# Substitutions in a minibinder against a dual specificity phosphatase

The target is a dual specificity protein phosphatase family protein from Micrococcaceae.

Target sequence: MWGRTDALIQHPHDDGVWLGGVGSVARVAELGIDAVVSLCRLGIDDVPAVGAADHATFWVVDSHDAGLNAHPDFVLREAAAAVERYRAKGKTVLLHCVRAESRTPTVAALYGARVVDVSPLEALEDVRRMLPGARPNPQFMRVLGGDSAPAVES

Starting binder sequence: SRYTPEQLAILTFFRLIGKYGDPEKIKNASPEVRRKVVREVLEFAGVEYSEELEEKVMKELAPLL

In silico complex, binder last:
């Protein structure tokens, strides 16, 4: 079984962005990462290697048993914007959730789409090459512009 | 770009999670602490501060806690 909580790779479109699972937080100081964007429920005491200004949390639920996210488009896009803001300041960034399977790939795709000016779905395919287990849930696929209607793909 | 008070309240809630790491502990954040965090969010988002906006954000934040 791949250890997805310890997943850690560089973003296919920006090597100043690391993508990972929650175990990757332990390597922030070792890798000289300057800022952390958490997509799960972590506080500043869980990420001691960076100060409060360099840790942004966006609590996004990725569970069949959890309630729906009220504003998933807004929250996921703001997480991508946080990555962009840190990168614009010259900071290396860790973007992570628990297992790097759904939330991290989604935000990574939103970010990549802005960086290389492609559709979010196109950016997701590049992210999947680096994270083969990446499979955003249907709610997040709708945010990425995935069409769940019975349209024929080409 | 532009944010509604509801959106700013969501961002404030997440920043409170970043400070405490635990939604139960967030309930114990005083109104003064909450207002300070609202102001931090406005600064991070590049939104101009006003007392009217802060109060609107505080009103929208309450049900999230």
């Amino acid at each position: 079984m791949w250890g997805r909580t310890d997943a850690l790779i560089q973003h296919p479109h920006d090597d100043g962005v690391w993508l990972g699972g929650v175990g990757s937080v332990a390597r922030v100081a070792e890798l000289g990462i300057d800022a952390v964007v958490s997509l799960c429920r972590l506080g500043i005491d869980d990420v001691p290697a960076v100060g409060a200004a360099d840790h942004a949390t966006f609590w996004v639920v990725d569970s069949h048993d959890a309630g729906l996210n009220a504003h998933p488009d807004f929250v996921l896009r703001e997480a991508a914007a946080a990555v962009e803001r840190y990168r614009a300041k010259g900071k290396t960034v860790l973007l992570h959730c628990v297992r790097a399977e759904s939330r991290t790939p989604t935000v990574a795709a939103l970010y990549g789409a802005r960086v290389v000016d492609v559709s979010p779905l196109e950016a997701l395919e590049d992210v999947r090459r680096m994270l083969p287990g990446a499979r955003p849930n249907p709610q997040f696929m709708r945010v990425l512009g995935g069409d769940s209607a019975p349209a024929v793909e080409s | 770009s532009r944010y509604t008070p509801e959106q700013l309240a969501i961002l404030t809630f997440f920043r409170l999670i970043g400070k405490y790491g635990d939604p139960e502990k967030i309930k114990n954040a005083s109104p003064e602490v909450r207002r300070k965090v609202v102001r931090e969010v406005l600064e991070f988002a590049g939104v101009e501060y006003s007392e009217e906006l802060e109060e609107k954000v505080m009103k929208e934040l309450a049900p999230l806690l």

Nothing here is measured in a lab: every structure is predicted, and every effect is judged from the computed interface.

## Trial 1: E6L

Problem: Is the E6L variant predicted to hold onto the target as well as the starting design?

Solution: Yes, about as well. Glu6, in the binder's first helix, hydrogen-bonds to target His71. Leucine cannot make that bond and only grazes the histidine, while binder Ile17 loses its packing on target Arg41. Neither contact appears essential. The starting design remains the reference, the best design so far, on which each new substitution is made.

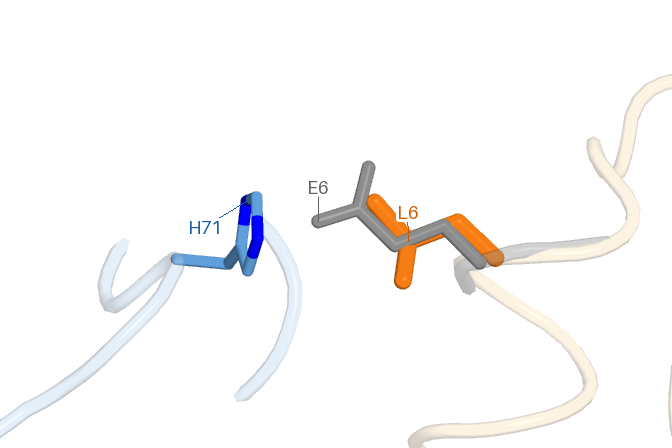
E6L beside target His71, with the old side chain in gray, the new one in orange and target residues in blue. Each close-up shows one of several predicted models, with close polar atoms joined by dashes; the text counts only contacts that most of the models share.

## Trial 2: P23I

Problem: Would you expect P23I to help this binder engage the target?

Solution: No, predicted engagement seems unaffected. Pro23, in the binder's second helix, rests against target Arg41, whereas isoleucine only brushes target Arg41 and Trp59. Elsewhere, binder Arg15 gains a hydrogen bond to the backbone of target Ala52. The changes may offset each other or simply matter little, and Pro23 stays.

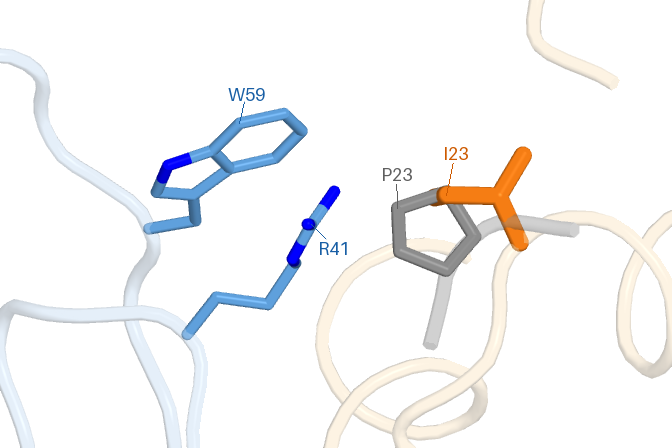
P23I with target Arg41 and Trp59.

## Trial 3: F13Y

Problem: Is the F13Y variant predicted to be a poorer binder than the reference?

Solution: No, a roughly equivalent one. Phe13, in the binder's first helix, makes only glancing contact with target Trp59, and tyrosine does the same. The added hydroxyl finds no partner on the target, and binder Ile17 loses its packing against target Arg41. The substitution is not kept.

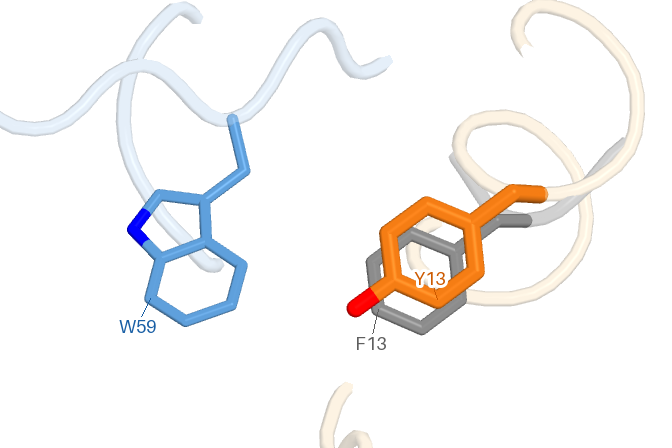
F13Y with target Trp59.

## Trial 4: L11Y

Problem: Would L11Y strengthen the binder's modelled grip on the target?

Solution: No, it weakens the predicted grip. Leu11, in the binder's first helix, lies against target Phe74 and Glu78. The tyrosine variant cannot be placed reliably on the target, so its contacts are unknown. One plausible reading is that the larger ring does not fit the space leucine occupies. Leu11 stays.

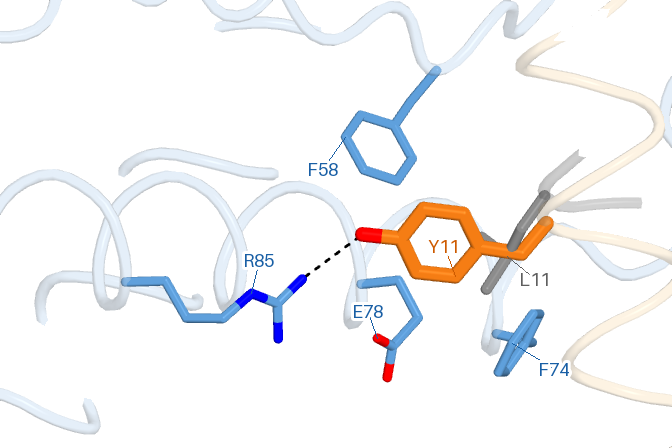
L11Y with target Phe58, Phe74, Glu78 and Arg85.

## Trial 5: Y3N

Problem: Relative to the reference, would Y3N be expected to raise or lower binding?

Solution: Neither; binding would likely be unchanged. Tyr3, in the binder's opening loop, lies against target Phe74 and Glu78 and hydrogen-bonds to target Glu78 and Arg85. The smaller asparagine keeps only faint contact with Phe74 and Glu78, while binder Glu6 gains packing on target His71. Tyr3 stays, but it seems less important than its contacts suggest.

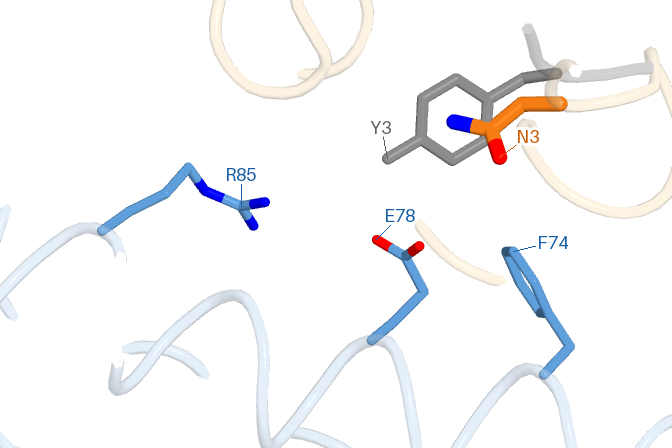
Y3N with target Phe74, Glu78 and Arg85.

## Trial 6: R15I

Problem: Is the R15I variant predicted to hold onto the target as well as before?

Solution: No, it is expected to hold on less well. Arg15, in the binder's first helix, only skims target Ala52, yet the isoleucine variant has no dependable bound arrangement. So light a contact does not explain the loss. Arginine's charge, reach or greater preference for helices may matter, and it is retained.

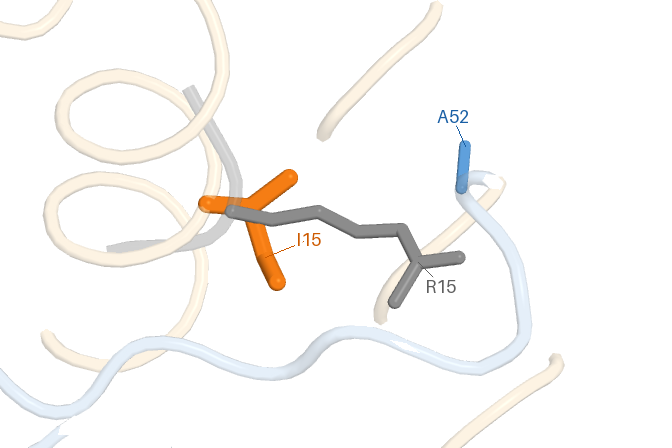
R15I with target Ala52.

## Trial 7: E6R

Problem: Would you expect E6R to help the binder engage the target?

Solution: No, modelled engagement is about the same. Arginine at binder position 6 hydrogen-bonds to target His71, as glutamate does. Negative, positive and nonpolar side chains all fare alike here, which suggests that this site has little preference for charge. The reference keeps Glu6.

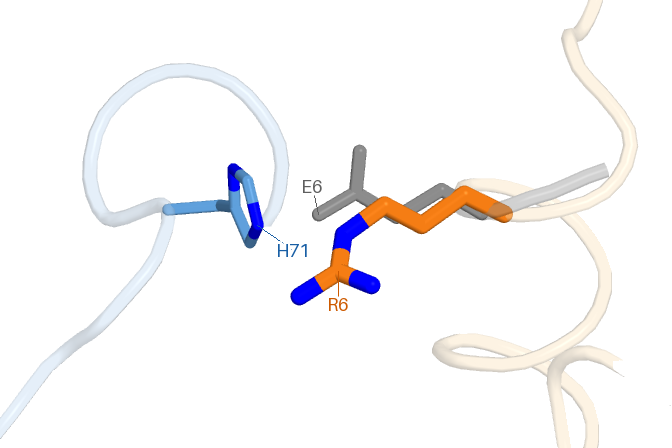
E6R with target His71.

## Trial 8: G18Q

Problem: Is the G18Q variant predicted to be a poorer binder than the reference?

Solution: No, it is a far better predicted binder. Gly18, in the binder's first helix, makes a backbone-to-backbone hydrogen bond with target Ile44. Glutamine keeps this, hydrogen-bonds to both the backbone and side chain of target His55, and packs against target His55 and Thr57. Its long, neutral side chain probably helps by reaching polar groups that glycine cannot.

Elsewhere, binder Glu6, Phe14 and Arg15 gain contacts with target His71, Thr57 and Ala52, respectively, while binder Tyr3, Ile10 and Pro23 lose theirs with target Arg85, Phe74 and Arg41. The G18Q variant becomes the reference.

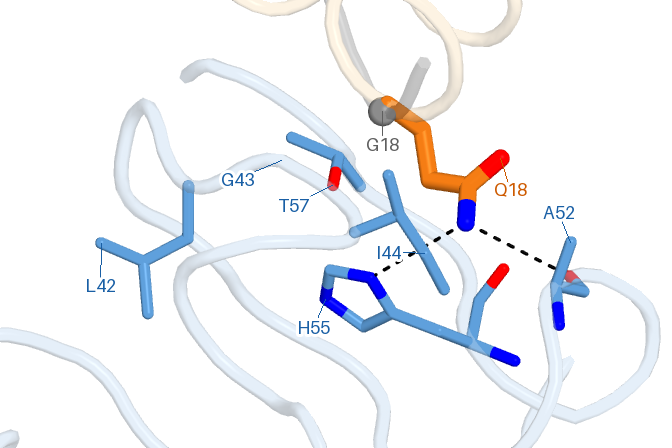
G18Q with target Leu42, Gly43, Ile44, Ala52, His55 and Thr57.

## Trial 9: Q18K

Problem: Would Q18K strengthen the binder's modelled grip on the target?

Solution: No, it greatly weakens the predicted grip. Lysine still lies against target His55 and hydrogen-bonds to the backbones of target Ala52 and His55. However, the bonds to target Ile44 and the His55 side chain disappear, as do the packing on target Thr57 and binder Arg15's bond to Ala52. Glutamine's amide both donates and accepts hydrogen bonds, which may suit this site better than a charged group that only donates. Gln18 stays.

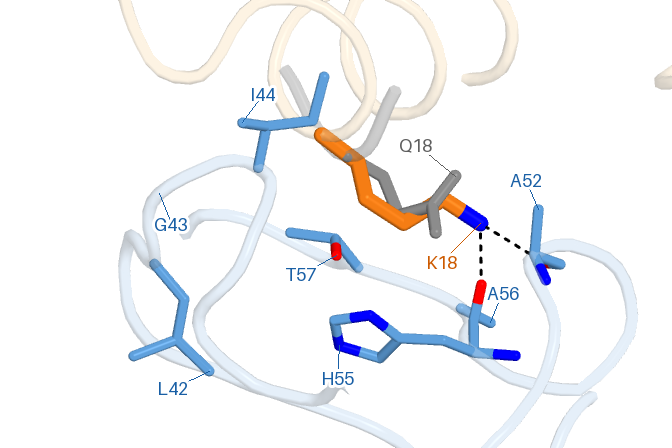
Q18K with target Leu42, Gly43, Ile44, Ala52, His55, Ala56 and Thr57.

## Trial 10: A45Y

Problem: Relative to the reference, would A45Y be expected to raise or lower binding?

Solution: Raise it, most likely. Ala45, in the binder's third helix, has no consistent target contact, while tyrosine lightly touches target Phe58, Glu78 and Arg85. Binder Leu11 loses packing on target Glu78, and binder Arg15 and Gln18 lose hydrogen bonds to target Ala52 and His55, respectively. These contacts do not clearly explain the gain, though a ring with a polar tip may suit this partly aromatic, partly charged patch. A45Y joins G18Q in the reference.

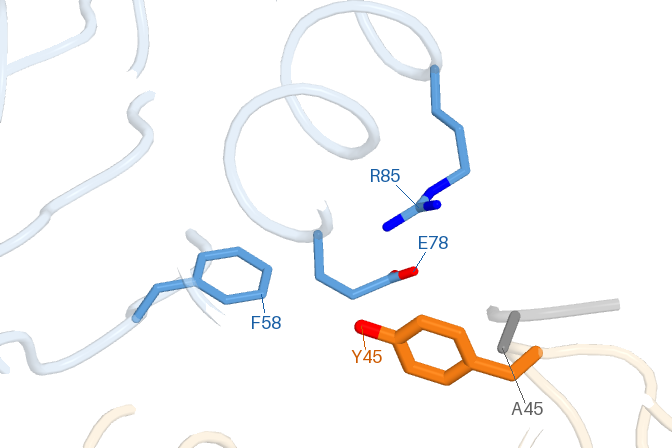
A45Y with target Phe58, Glu78 and Arg85.

## Trial 11: F14Y

Problem: Is the F14Y variant predicted to hold onto the target as well as before?

Solution: No, its computed hold is far weaker. Phe14, in the binder's first helix, sits against target Thr57, Phe58, Trp59 and Val75. Tyrosine loses the Thr57 contact and hydrogen-bonds to the Trp59 backbone. Binder Gln18 also gains a bond to the target His55 backbone, and binder Pro23 meets target Arg41. Fitting a hydroxyl into this largely nonpolar site may cost more than the new contacts repay. F14Y is set aside.

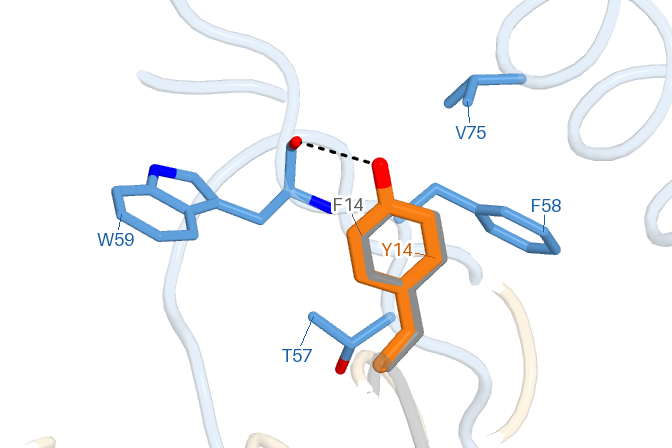
F14Y with target Thr57, Phe58, Trp59 and Val75.

## Trial 12: Y45F

Problem: Would you expect Y45F to help the binder engage the target?

Solution: No, it is predicted to hinder engagement severely. At binder position 45, phenylalanine settles against target Arg85, replacing tyrosine's light contacts with target Phe58, Glu78 and Arg85. Binder Gln18 and Pro23 gain the same contacts as in the previous trial. Only a hydroxyl is removed, so that group seems important beside the charged residues, although no steady hydrogen bond accounts for it. Tyr45 stays.

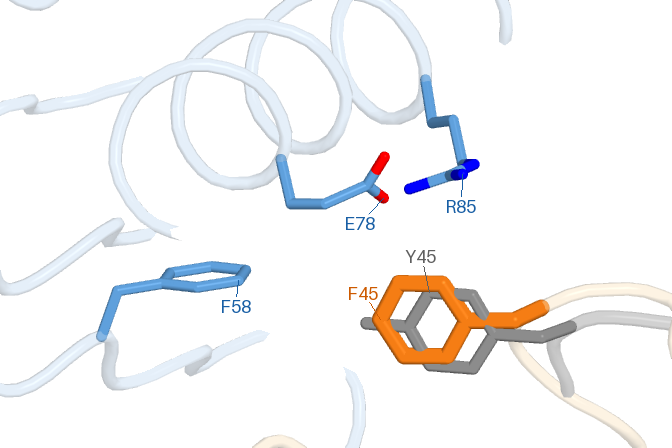
Y45F with target Phe58, Glu78 and Arg85.

## Trial 13: L11E

Problem: Is the L11E variant predicted to be a poorer binder than the reference?

Solution: Yes, a far poorer one. Binder Leu11 rests on target Phe74, whereas the glutamate variant yields no trustworthy placement from which to read contacts. A negative charge probably suits neither that aromatic surface nor nearby target Glu78. The reference keeps Leu11.

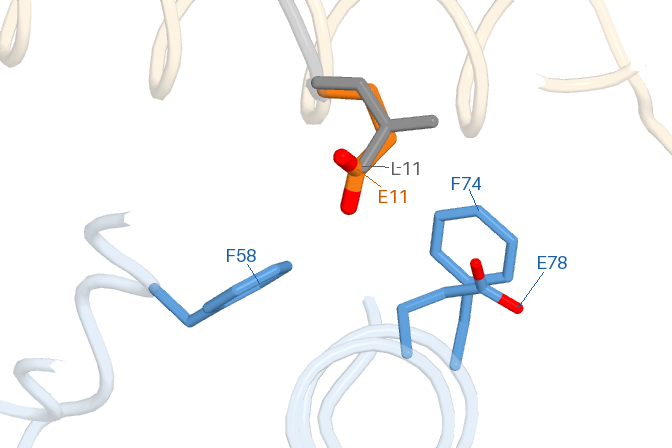
L11E with target Phe58, Phe74 and Glu78.

## Trial 14: G21Q

Problem: Would G21Q strengthen the binder's modelled grip on the target?

Solution: No, predicted binding stays roughly where it is. Gly21, in a binder loop, just grazes target Arg41, and glutamine instead lies against target Gly43. Unlike the same exchange at position 18, this one adds no hydrogen bonds to the target, which may be why it achieves little. Gly21 stays.

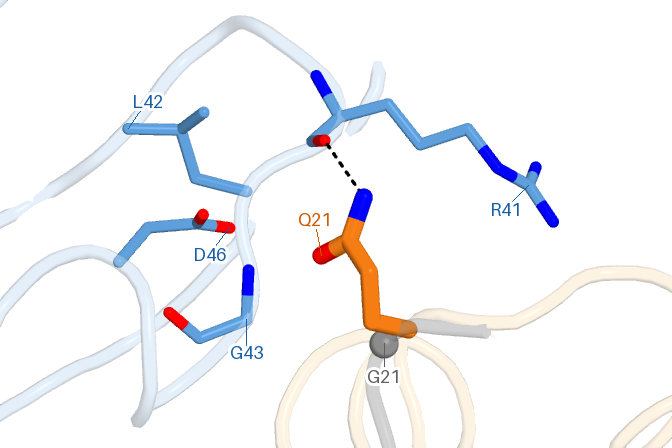
G21Q with target Arg41, Leu42, Gly43 and Asp46.

## Trial 15: L11P

Problem: Relative to the reference, would L11P be expected to raise or lower binding?

Solution: Lower it, most likely, and by a lot. Proline reduces binder Leu11's packing on target Phe74 to a faint touch and, lacking a backbone NH, may distort the first helix. Binder Glu6 loses packing on target His71. New contacts from binder Arg15 to target Ala52, and from binder Gln18 to target Ile44 and His55, do not compensate. Leu11 is retained.

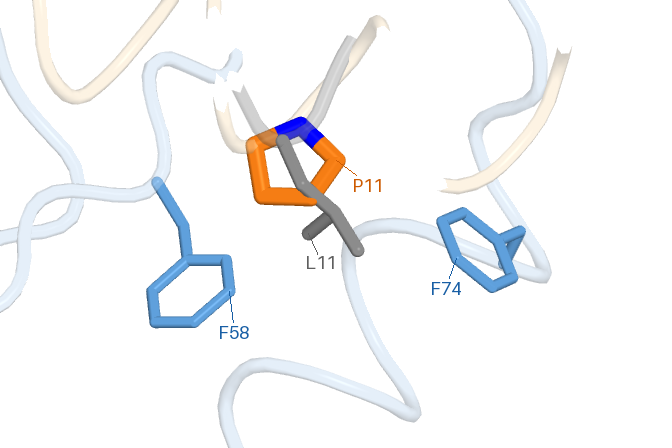
L11P with target Phe58 and Phe74.

## Trial 16: F44R

Problem: Is the F44R variant predicted to hold onto the target as well as before?

Solution: Yes, about as well. In the reference, Phe44 of the binder's third helix only brushes target Arg85. Arginine hydrogen-bonds to target Tyr86 and the backbones of target Ala53 and His55, and binder Ile10 gains packing on target Phe74. The new bonds may merely repay the cost of ordering a flexible side chain and stripping away its water. Phe44 stays.

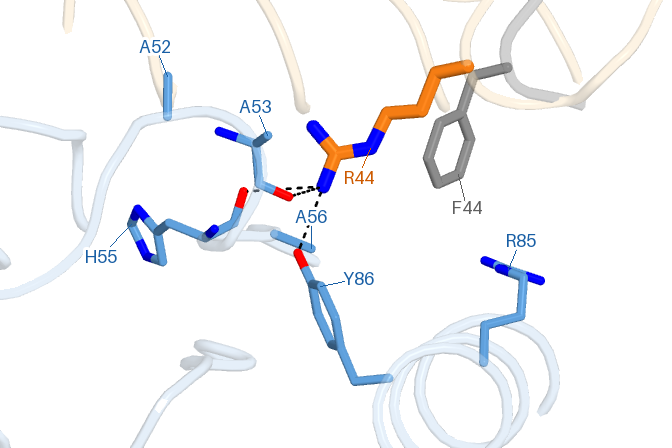
F44R with target Ala52, Ala53, His55, Ala56, Arg85 and Tyr86.

## Trial 17: L11I

Problem: Would you expect L11I to help the binder engage the target?

Solution: No, predicted engagement seems unaffected. Isoleucine keeps leucine's contact with target Phe74 and adds target Phe58 and Glu78. Binder Phe44 gains packing on target Arg85, and binder Tyr45 bonds to Glu78, while binder Tyr3 loses its packing there. Set beside tyrosine, glutamate and proline, this suggests that position 11 needs a medium-sized aliphatic residue compatible with a helix. The reference is unchanged.

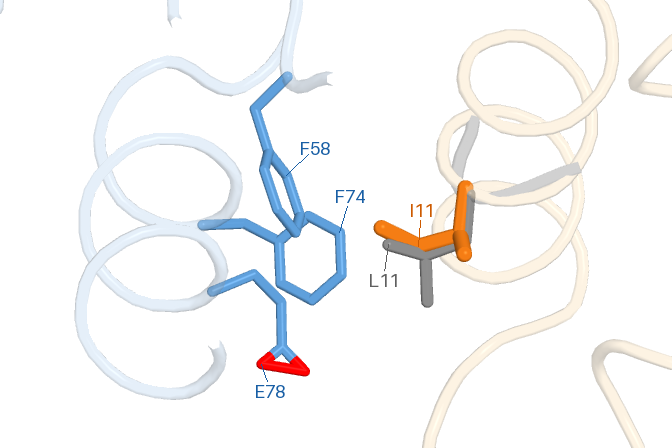
L11I with target Phe58, Phe74 and Glu78.

## Trial 18: F14L

Problem: Is the F14L variant predicted to be a poorer binder than the reference?

Solution: No, it is a better predicted binder. Leucine gives up binder Phe14's contact with target Thr57 but still sits against target Phe58, Trp59 and Val75. Binder Ile10 gains packing on target Phe74, and binder Gln18 gains hydrogen bonds to the backbone and side chain of target His55. A smaller nonpolar residue may let the helix seat more comfortably, consistent with the poor result for the larger, more polar tyrosine. F14L is carried into the reference.

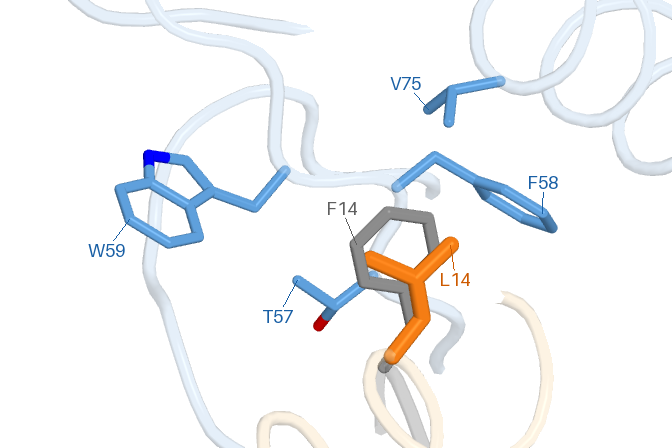
F14L with target Thr57, Phe58, Trp59 and Val75.

## Trial 19: Y45E

Problem: Would Y45E strengthen the binder's modelled grip on the target?

Solution: No, it sharply weakens the predicted grip. In place of binder Tyr45's light contacts with target Phe58, Glu78 and Arg85, glutamate puts a negative charge close to Glu78. Binder Gln18 also loses its bond to the target His55 side chain. Charge repulsion and the loss of the hydroxyl-bearing ring probably both contribute. Tyr45 stays.

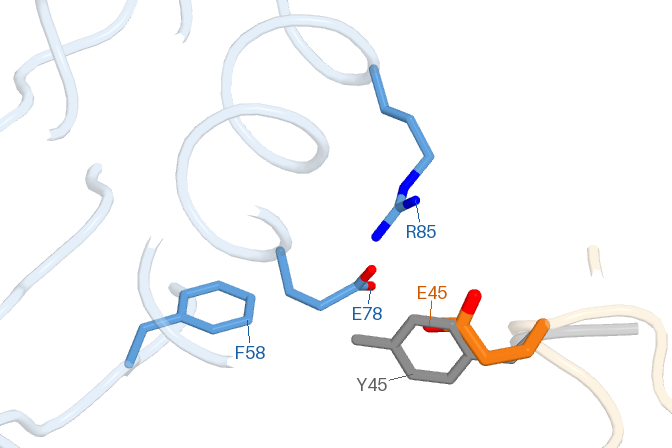
Y45E with target Phe58, Glu78 and Arg85.

## The resulting design

The best design overall is F14L+G18Q+A45Y. It is predicted to bind far better than the starting design, and its interface is modelled with confidence.

Final binder sequence: SRYTPEQLAILTFLRLIQKYGDPEKIKNASPEVRRKVVREVLEFYGVEYSEELEEKVMKELAPLL

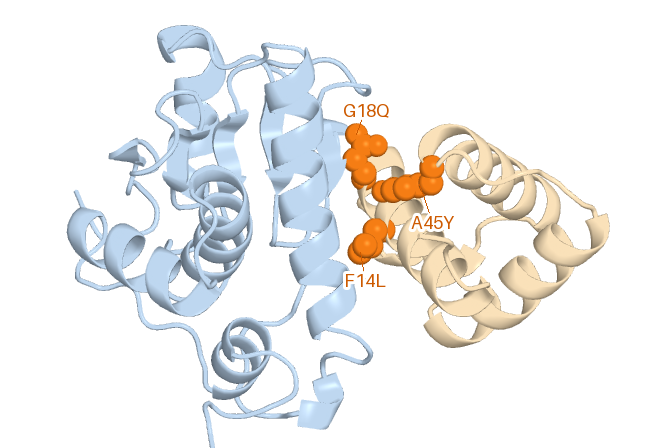
The whole final complex, with the target in pale blue, the binder in pale orange and the side chains changed by F14L+G18Q+A45Y as orange spheres.

## What this target wants from a binder

The predictions favor an interface carried by the binder's first helix. Position 11 suits leucine or isoleucine against target Phe74, and position 14 suits leucine over an aromatic ring against target Phe58, Trp59 and Val75. Binder Ile10, Phe13 and Ile17 extend this nonpolar face. At position 18, they favor glutamine, which bonds to target His55 while preserving the backbone link to target Ile44. On the third helix, they favor tyrosine at position 45, hydroxyl included, near target Glu78 and Arg85.

Binder positions 3, 6, 13, 21, 23 and 44 tolerate the substitutions tried, and extra hydrogen bonds alone do not ensure a gain. The predictions argue against tyrosine, glutamate or proline at 11, tyrosine at 14, isoleucine in place of Arg15, lysine at 18, and phenylalanine or glutamate at 45.